# Side-chain choices in a minibinder for ribose-5-phosphate isomerase A

The target was ribose-5-phosphate isomerase A from Synechocystis sp., the enzyme that interconverts ribose 5-phosphate and ribulose 5-phosphate.

Target sequence: MAELDAANLMKQAVGKAAADRVKSNTIVGLGTGSTTAYALEFIGDRLKKGELENVVGIPTSFQAEVLARKYGIPLTTLDVADRIDIAIDGADEVDPQKNLIKGGGAAHTREKIVDALAETFLVVVDSGKLVDKLGSTFLLPVEVIPMALTPVMRALAKLGGKPELRMGVKKAGPVVTDQGNLVIDVKFDAITNPAELEKTINNLPGVLENGLFVGVADVILVGEIIDGQPTVREF

Starting minibinder, 78 residues: SAVRLLVLFELSEWAIKNGMGDDPEELREAAREFVSSYDPDRIDDDDELVEEAVSIYRQLYEELGYDEEGFIERLAEL

Computed backbone of the complex, before any changes:
């Protein structure tokens, strides 16, 4: 039995709005998460209807790869494709300057590669992801080479963060990324200069990538419930 | 709903990549965490979602082992 509630209707509305931005003859970055899943479904529907043609996706995750196959979106890789025209992906937080926190799923390294390469990075979120300052509701993920775990944790603490090693489900031990690395989750109470922090963290020896997405998002589609109805606005 | 599919996909990826085999208790624990991550208000359906995901994963694991590409193909058919 399928249950539709306001949150799911809102995600469907945002997903549809994002899918409507896709044009024929494009290479599309395929993001991760439930809102992006609806966008992939609608892209697939448009391909089946002949409203889109010659669209190829680059997935950011296992989930995106399965959904692309399910919905009939052909896949390619960055070794073959020479560009990404548009990427559709979610975020864990969005600030008023369109800076993001991503990486709740430990996939921010691959997401940043795809999303930052896209000519247009289109972000799909619900209004609950909007914050005045990054770090207000979500820990900042930092992917780190295992040898550097302790030195990076100490450096993050000196920056005023409260770092923790991300642990897997119960008995699995630490989370290990697709690149074979560890994830530190760092609490920063309020990030006043995301651009500076992003560069500082990425310059620490042994850090591969952190979850601050600065200067990469072009359009934010925000799903809201207004008068009991899902609406979508561009931010 | 998209949540039912995404829980299954996340359980499958997690189990394959961590070599978890088909131990039902470990699979149920992981599936519960994935359900809660997608549906924090889950109440009456969580056991049904968990058991469905575990059952489908175990059926595929018996056939495919840790064959990630095979899982992707079969999961896409659901």
């Amino acid at each position: 039995m399928a249950e539709l509630d306001a949150a799911n209707l809102m995600k469907q509305a945002v997903g549809k709005a994002a899918a409507d931005r896709v044009k024929s003859n494009t290479i599309v970055g395929l993001g991760t998460g439930s809102t992006t899943a609806y966008a992939l479904e609608f892209i697939g529907d448009r391909l089946k209807k002949g409203e889109l043609e010659n669209v190829v996706g680059i997935p950011t995750s296992f989930q995106a790869e399965v959904l692309a196959r399910k919905y009939g979106i052909p896949l390619t890789t960055l070794d073959v494709a020479d560009r990404i025209d548009i990427a559709i992906d979610g975020a864990d937080e969005v600030d008023p300057q369109k800076n993001l926190i991503k990486g709740g799923g430990a996939a921010h390294t691959r997401e940043k590669i795809v999303d930052a390469l896209a000519e247009t990075f289109l972000v799909v979120v619900d209004s609950g992801k909007l914050v005045d300052k990054l770090g207000s509701t979500f820990l900042l993920p930092v992917e780190v080479i295992p040898m550097a775990l302790t030195p990076v944790m100490r450096a993050l603490a000196k920056l005023g963060g409260k770092p923790e090693l991300r642990m897997g489900v119960k008995k699995a031990g630490p989370v290990v990324t697709d690149q074979g690395n560890l994830v530190i989750d760092v609490k920063f109470d309020a990030i006043t200069n995301p651009a500076e922090l992003e560069k500082t963290i990425n310059n620490l020896p042994g850090v591969l990538e952190n979850g601050l997405f600065v200067g990469v998002a072009d359009v934010i589609l925000v799903g809201e419930i207004i008068d009991g109805q899902p609406t979508v606005r561009e931010f | 709903s998209a949540v039912r599919l995404l829980v299954l996909f996340e359980l499958s990826e997690w189990a394959i990549k961590n070599g978890m085999g088909d131990d039902p208790e470990e699979l149920r624990e992981a599936a519960r965490e994935f359900v809660s991550s997608y549906d924090p208000d889950r109440i009456d359906d969580d056991d049904e979602l968990v058991e469905e995901a575990v059952s489908i994963y175990r059926q595929l694991y018996e056939e495919l082992g840790y064959d990630e590409e095979g899982f992707i193909e079969r999961l896409a058919e659901l």

The target's site included a largely hydrophobic helical patch (F62, Q63, V66, L67) bordered by charged E65, R69 and K70. Around it lay helices carrying K11 and S34 to E41, and a loop spanning G168 to D178.

All structures and outcomes here were predicted by a computer model, and none was tested experimentally. At each step, a script made several swaps in the working design, the best sequence up to that point. Swaps always refer to binder residues.

## 1. F9I/A76Q

Binder F9, in helix 1, rested on target V66 and L67, while A76, in helix 4, met target R69 and K70. Computed binding stayed about level, and the swaps were dropped. I9 additionally reached target F62 and Q63, and Q76 reached V66, so touching more residues brought no evident benefit.

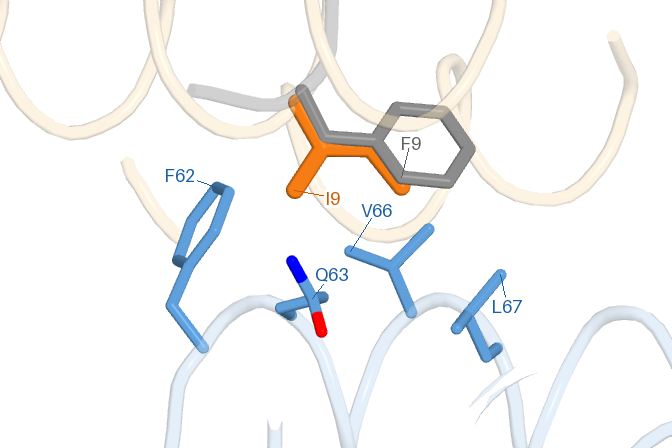
F9I beside target F62, Q63, V66 and L67, with the old side chain gray, the new one orange and target residues blue. Dashes in these pictures mark polar contacts in a single prediction; the description keeps to bonds found in a majority of the models.

## 2. A2M/E68R

A2, in helix 1, touched target Y38, and E68, in helix 4, lay against target F62. The pair was predicted to strengthen binding and entered the working design. M2 stretched across target A37, Y38 and E41, while R68 kept the F62 contact and formed a salt bridge with target E65. Wider packing, better charge pairing or both could explain the gain.

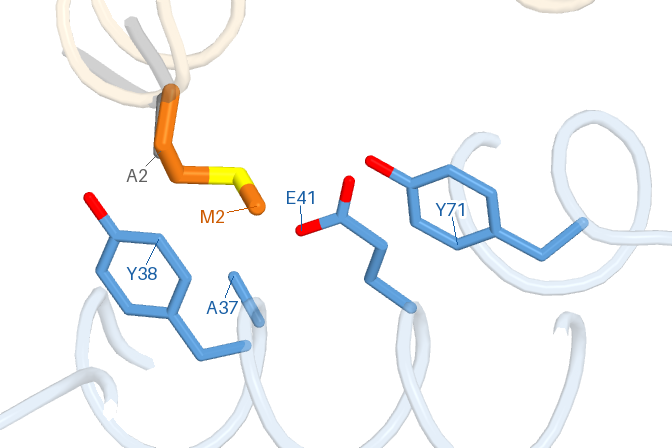
A2M with target A37, Y38, E41 and Y71.

## 3. L6Y/F9V/E13N/K17E

Along helix 1, L6 contacted target S34, A37 and Q63, F9 met V66 and L67, and E13 met F62. Binder K17 paired with target D178 and hydrogen-bonded to the V176 backbone. Computed binding probably went down, and the set was discarded. Y6 lost target A37 and V9 lost L67, although N13 hydrogen-bonded to D178. E17 put a negative charge near that same aspartate, a plausible source of repulsion.

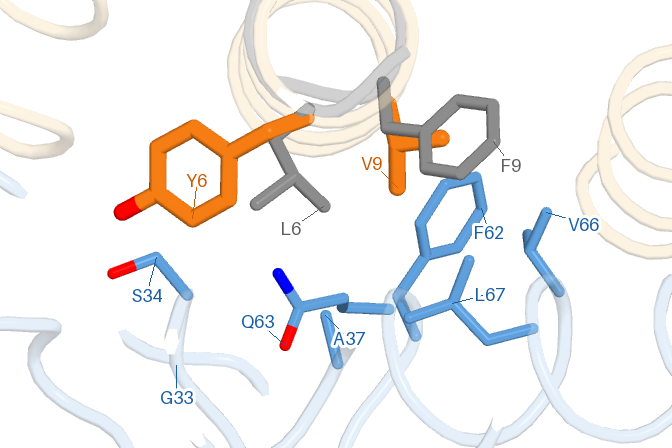
L6Y and F9V near target S34, A37, F62, Q63, V66 and L67.

## 4. A15Q/E29Q

A15, in helix 1, had no lasting target contact, while E29, in helix 2, leaned on target K170. Predicted binding hardly moved, and neither swap was kept. Q15 stayed out of the interface and Q29 only grazed target V169, suggesting that the charge at binder position 29 mattered little.

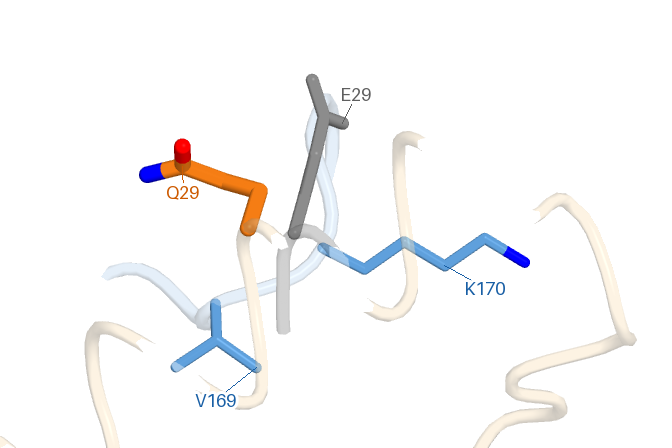
E29Q beside target V169 and K170.

## 5. E13D/R42E

E13 sat on target F62, close to the likewise negative D178, while binder loop residue R42 had no regular partner on the target. These swaps were predicted to stabilize the complex, and both were carried forward. D13 kept the same neighbours. E42 formed a salt bridge with target K11, packed against it and hydrogen-bonded to target S34. An acid suits a neighbouring lysine, but this step did not separate the two swaps.

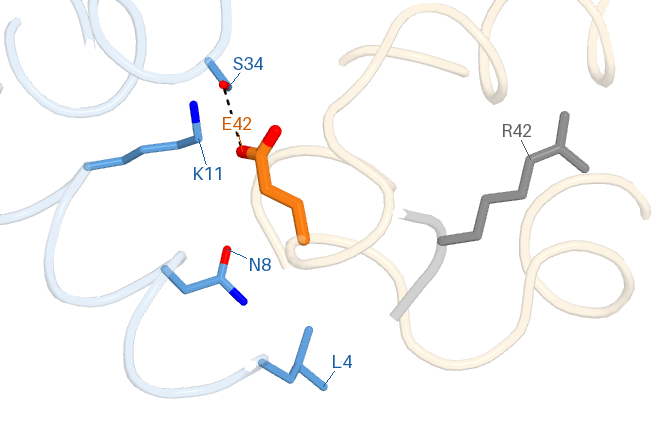
R42E near target L4, N8, K11 and S34, with the old binder overlaid on the new pose.

## 6. M2F/D44V

M2 lay on target A37 and Y38, and loop residue D44 on target L4. Computed binding went down, so the working design stood. F2 added target E41 and Y71 to its neighbours, but V44 left the interface and binder L6 lost target A37. The rigid ring may have shifted helix 1, or the loop may have needed its aspartate.

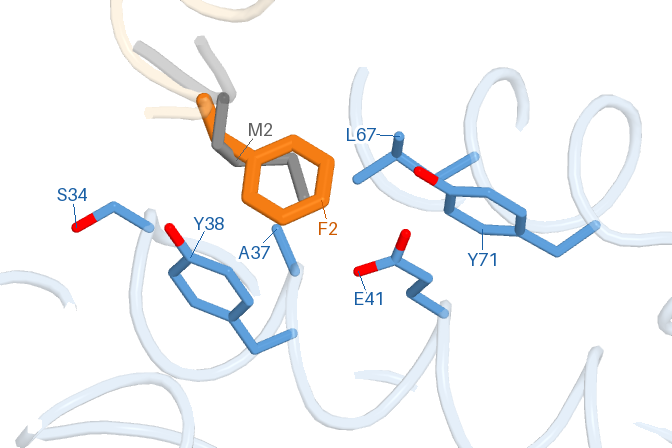
M2F among target A37, Y38, E41 and Y71.

## 7. D39Q/D41N/E69Q/I72V

In the binder's loop, D39 brushed target K11 and D41 the target's N-terminal segment. In helix 4, E69 sat near target E65, and I72 covered F62, E65 and V66. The set was predicted to weaken binding and was rejected. V72 retained those partners and Q69 removed a like-charge pairing, but Q39 and N41 lacked steady target contacts, and binder E42 lost target K11 and S34. Neutralizing the aspartates may have repositioned the loop.

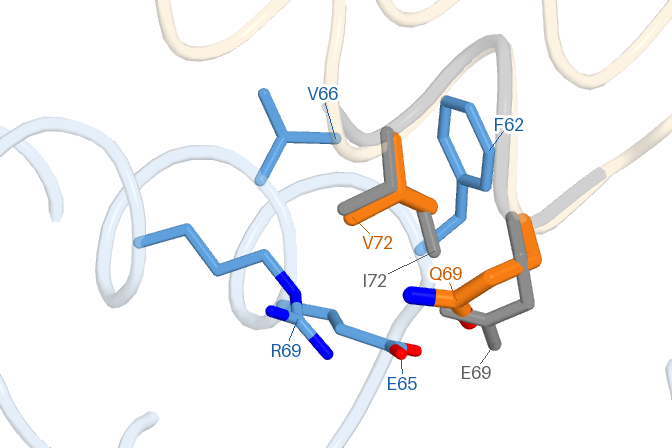
I72V and E69Q facing target F62, E65, V66 and R69.

## 8. M2W/L6N/S12I/L78Q

M2 and L6 packed around target A37, S12 skimmed target F62, and terminal L78 made a backbone hydrogen bond with target K70. Computed binding fell steeply, and nothing was retained. The binder could not be placed reliably, so no contacts explained the loss. A bulky tryptophan and a polar asparagine might have disrupted the packing of helix 1.

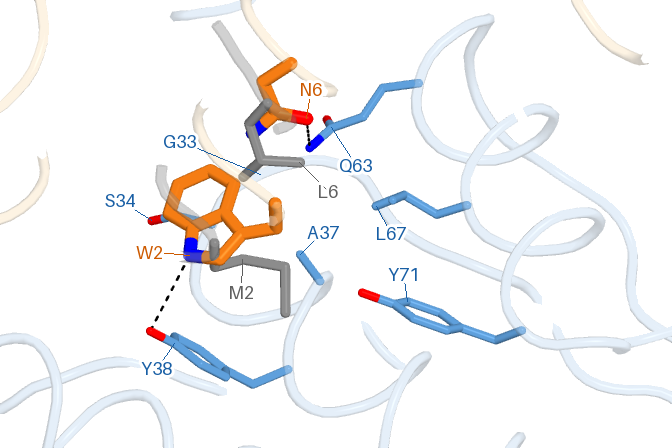
M2W and L6N with target S34, A37, Y38, Q63 and Y71.

## 9. L6T/E26W

L6 spanned target S34, A37 and Q63, while E26, in helix 2, touched target K171. The pair was predicted to destabilize the complex and was set aside. W26 spread over target V169, K170 and K171, but T6 reached only S34. The shorter, more polar threonine probably filled leucine's space poorly, though tryptophan could also have carried a cost.

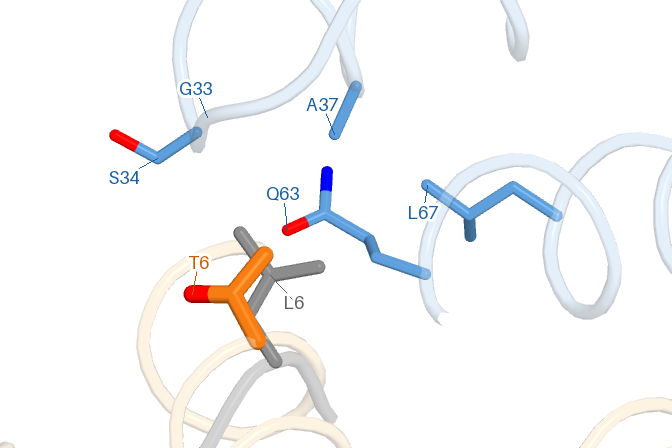
L6T beside target S34, A37 and Q63.

## 10. W14Y/D39Q/D41Y/L75V

W14, in helix 1, rested on target V169 and A172, and L75, in helix 4, on target F62 and V66. Binder D39 and D41 made glancing contacts near the target's N-terminus. Computed binding dropped sharply, and the variant was discarded. Y14 hydrogen-bonded to the target's V169 backbone, but V75 lost F62, Q39 and Y41 had no steady partners, and binder E42 lost target K11 and S34. Thinner hydrophobic packing and a displaced loop were both plausible causes.

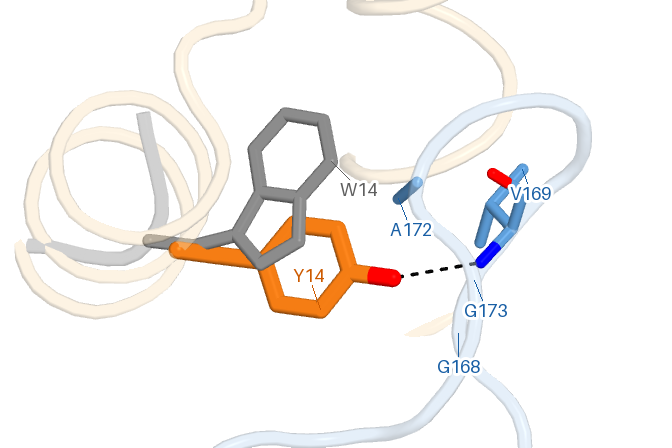
W14Y against target G168, V169, A172 and G173.

## 11. D13E/A30V

D13 contacted target F62 near D178, and A30, in helix 2, scarcely reached target V169. Predicted binding was essentially unchanged, and the working design stayed. E13 had the same neighbours, V30 packed against target V169, and binder E42 lost its salt bridge. Either acid seemed acceptable at position 13, which hinted that R42E had mattered more in step 5.

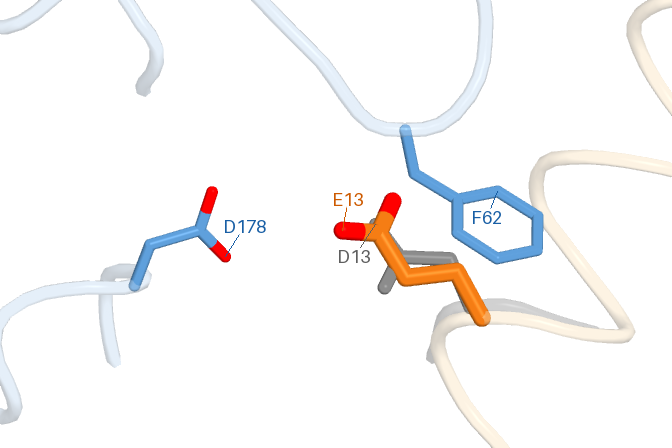
D13E with target F62 and D178.

## 12. F9I/E26D

F9 lay on target V66 and L67, and E26 on target K171. The modelled complex was about as stable as before, so the pair was not adopted. I9 again added target F62 and Q63, and D26 formed a salt bridge with K171. Reduced contact between binder E42 and target K11 and S34 may have offset these gains.

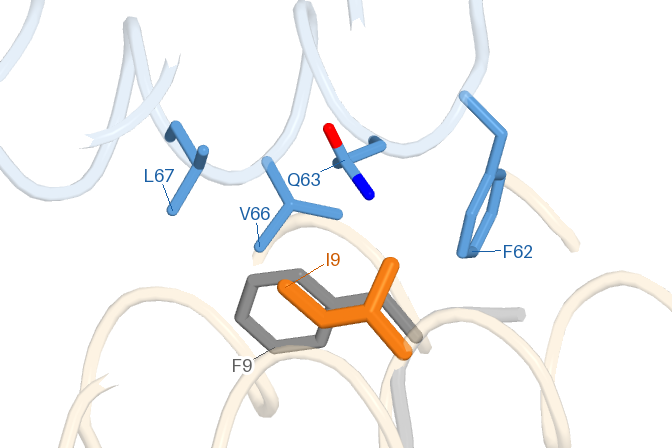
F9I facing target F62, Q63, V66 and L67.

## 13. W14Y/A30V

Both positions faced the target's loop, W14 touching V169 and A172 and A30 just reaching V169. Computed binding held steady, and the working design remained as it was. V30 packed against target V169, while Y14 only grazed the loop. Growth at one position may have balanced shrinkage at the other.

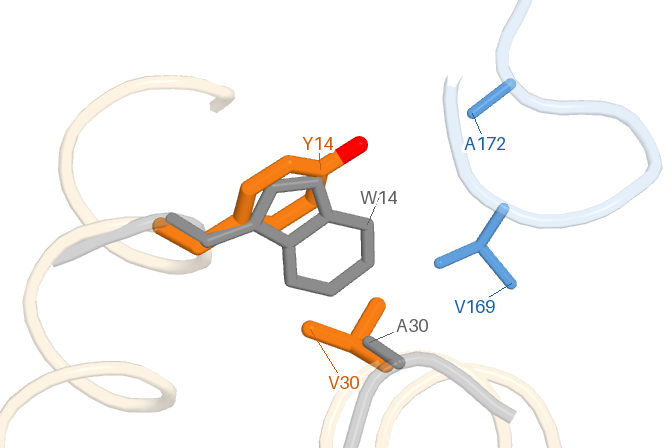
W14Y and A30V beside target V169 and A172.

## 14. F9I/W14Y/D41S/E62R

F9 met target V66 and L67, W14 met V169 and A172, and D41 brushed the target's N-terminal segment. Binder E62, in helix 3, had no steady target partner. The combination was predicted to weaken binding and was dropped. I9 broadened its packing, and Y14 and S41 hydrogen-bonded to the target backbone at V169 and L4, respectively. However, binder E42 lost target K11. Replacing D41 may again have disturbed the loop, though E62R could not be excluded.

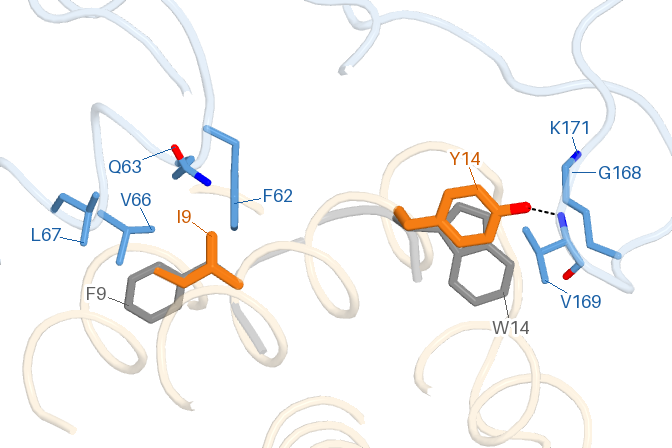
F9I and W14Y with target F62, Q63, V66, L67, G168 and V169.

## 15. F9I/W14Y/F71H/E73D

F9 and W14 occupied the target's helical patch and loop, respectively, while F71 and E73, in helix 4, lightly touched target F62 and R69. Computed binding showed no clear change, and the swaps were left behind. I9 packed more widely, Y14 bonded to the target's V169 backbone, D73 paired with target R69, and H71 made no lasting contact. Binder E42 lost target K11 and S34, so that attachment could apparently be spared or compensated for.

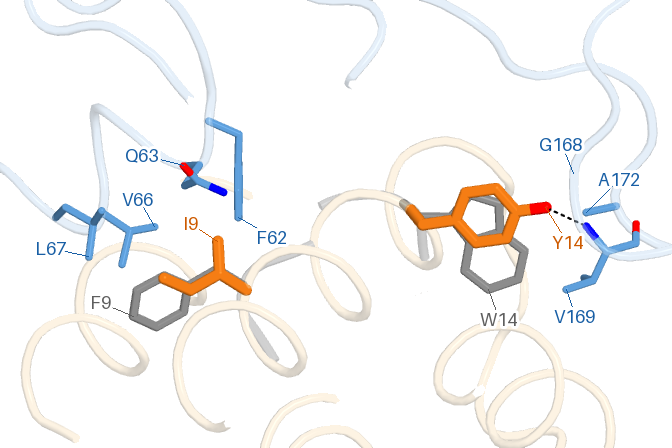
F9I and W14Y near target F62, V66, L67, V169 and A172.

## 16. L6F/I43Y/D44I/L78Y

L6 packed against target S34, A37 and Q63. Loop residue D44 touched target L4, as I43 did faintly, and L78 made a backbone hydrogen bond with target K70. The swaps were predicted to destabilize the complex and were rejected. F6 kept only target S34, the other new residues made little or no contact, and binder E42 lost its partners. A ring may have fitted position 6 poorly, but the loop swaps offered another explanation.

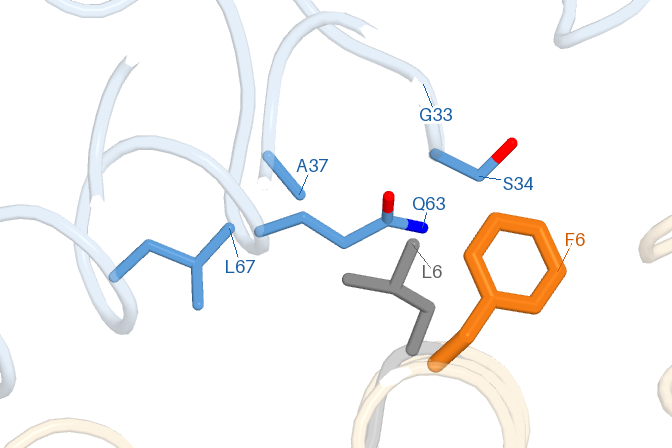
L6F among target G33, S34, A37, Q63 and L67.

## 17. I43V/L60G

I43 grazed target L4, and L60, in helix 3, lay outside the interface. Computed binding went down, and neither swap was kept. V43 still grazed L4 and G60 stayed out of contact, so their own contacts did not explain the result. Glycine favors helices poorly and may have loosened the binder's fold.

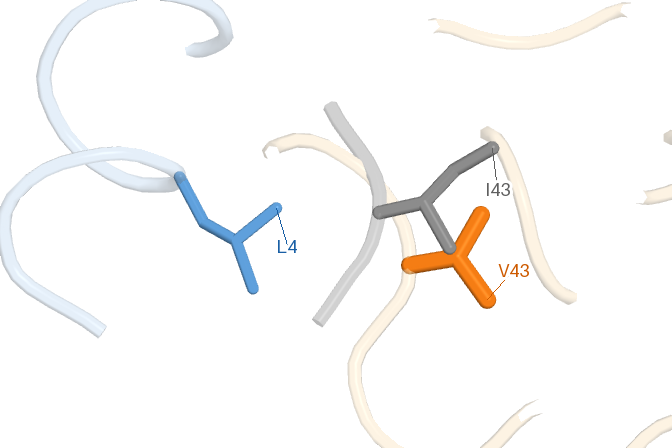
I43V next to target L4.

## 18. D41M/A76W

D41 lightly touched target E3, L4, A7 and N8, while A76 sat against target R69 and K70. The pair was predicted to weaken binding greatly and was discarded. No dependable binding arrangement emerged, leaving the cause uncertain. Position 76 had accepted glutamine in step 1, but tryptophan may have been too large, and methionine may have upset the loop.

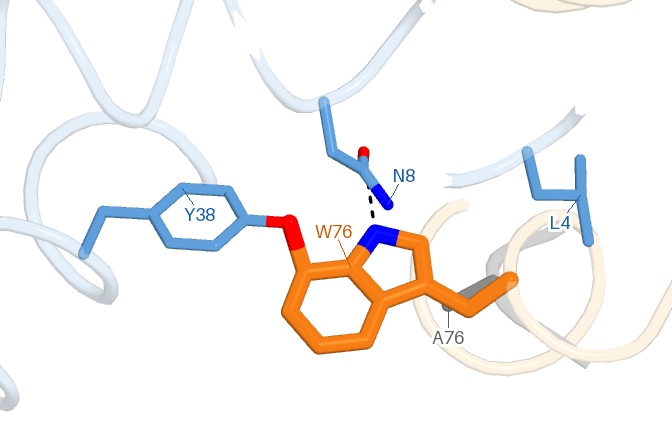
A76W with target L4, N8 and Y38, the old binder overlaid on the new pose.

## 19. F9I/W14Y/E26D/A30V

F9 contacted target V66 and L67. On the target's loop, binder W14 met V169 and A172, E26 met K171, and A30 skimmed V169. Computed binding went up slightly, and all four swaps joined the working design. I9 added target F62 and Q63, Y14 hydrogen-bonded to the V169 backbone, D26 formed a salt bridge with K170, and V30 packed against V169. Each swap had appeared in a neutral step, so small contributions may have added up.

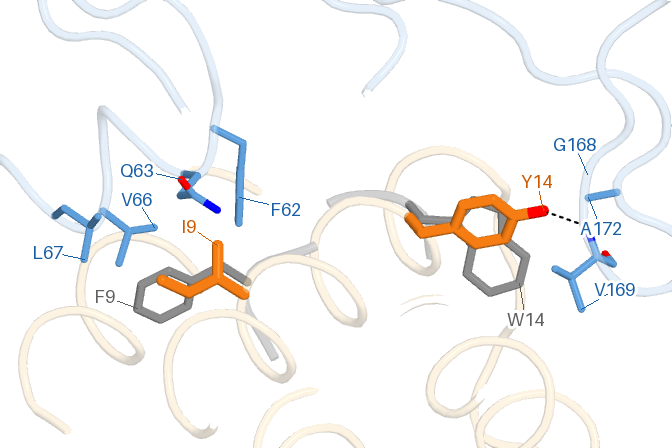
F9I and W14Y with target F62, Q63, V66, L67, V169 and A172.

## The resulting design

The best design came from step 19 and carried A2M/F9I/E13D/W14Y/E26D/A30V/R42E/E68R. Its predicted binding was far stronger than the starting design's, and its interface was modelled with confidence.

Final sequence: SMVRLLVLIELSDYAIKNGMGDDPEDLREVAREFVSSYDPDEIDDDDELVEEAVSIYRQLYEELGYDREGFIERLAEL

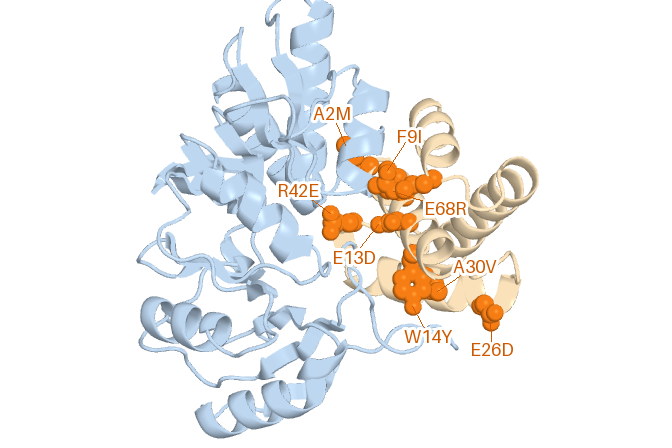
The final complex, with the target pale blue, the binder pale orange and side chains that differ from the start as orange spheres.

## What the predictions favored

The predictions favored aliphatic side chains at the heart of the interface: binder I9, I72 and L75 over target F62 and V66, L6 against target S34, A37 and Q63, and flexible M2 on target A37 and Y38. Phenylalanine served about as well at position 9. The target's loop around V169 suited an aromatic residue at binder position 14 and a small hydrophobic one at 30.

Around that core, the favored design matched charges, pairing binder R68 with target E65, E42 with K11, K17 with D178, D26 with K170 and E73 with R69. Extra contacts alone, however, often left computed binding unchanged.

The warnings came from grouped swaps and so remained inferences. Every variant that replaced binder L6 or D41 had lower predicted binding, with some doubt in step 3, even though D41 hardly touched the target. The predictions also disfavored variants with an aromatic residue at binder position 2, a hydrophobic one at 44, glycine in helix 3, valine at 75, tryptophan at 76 and, less certainly, an acid at 17 facing target D178.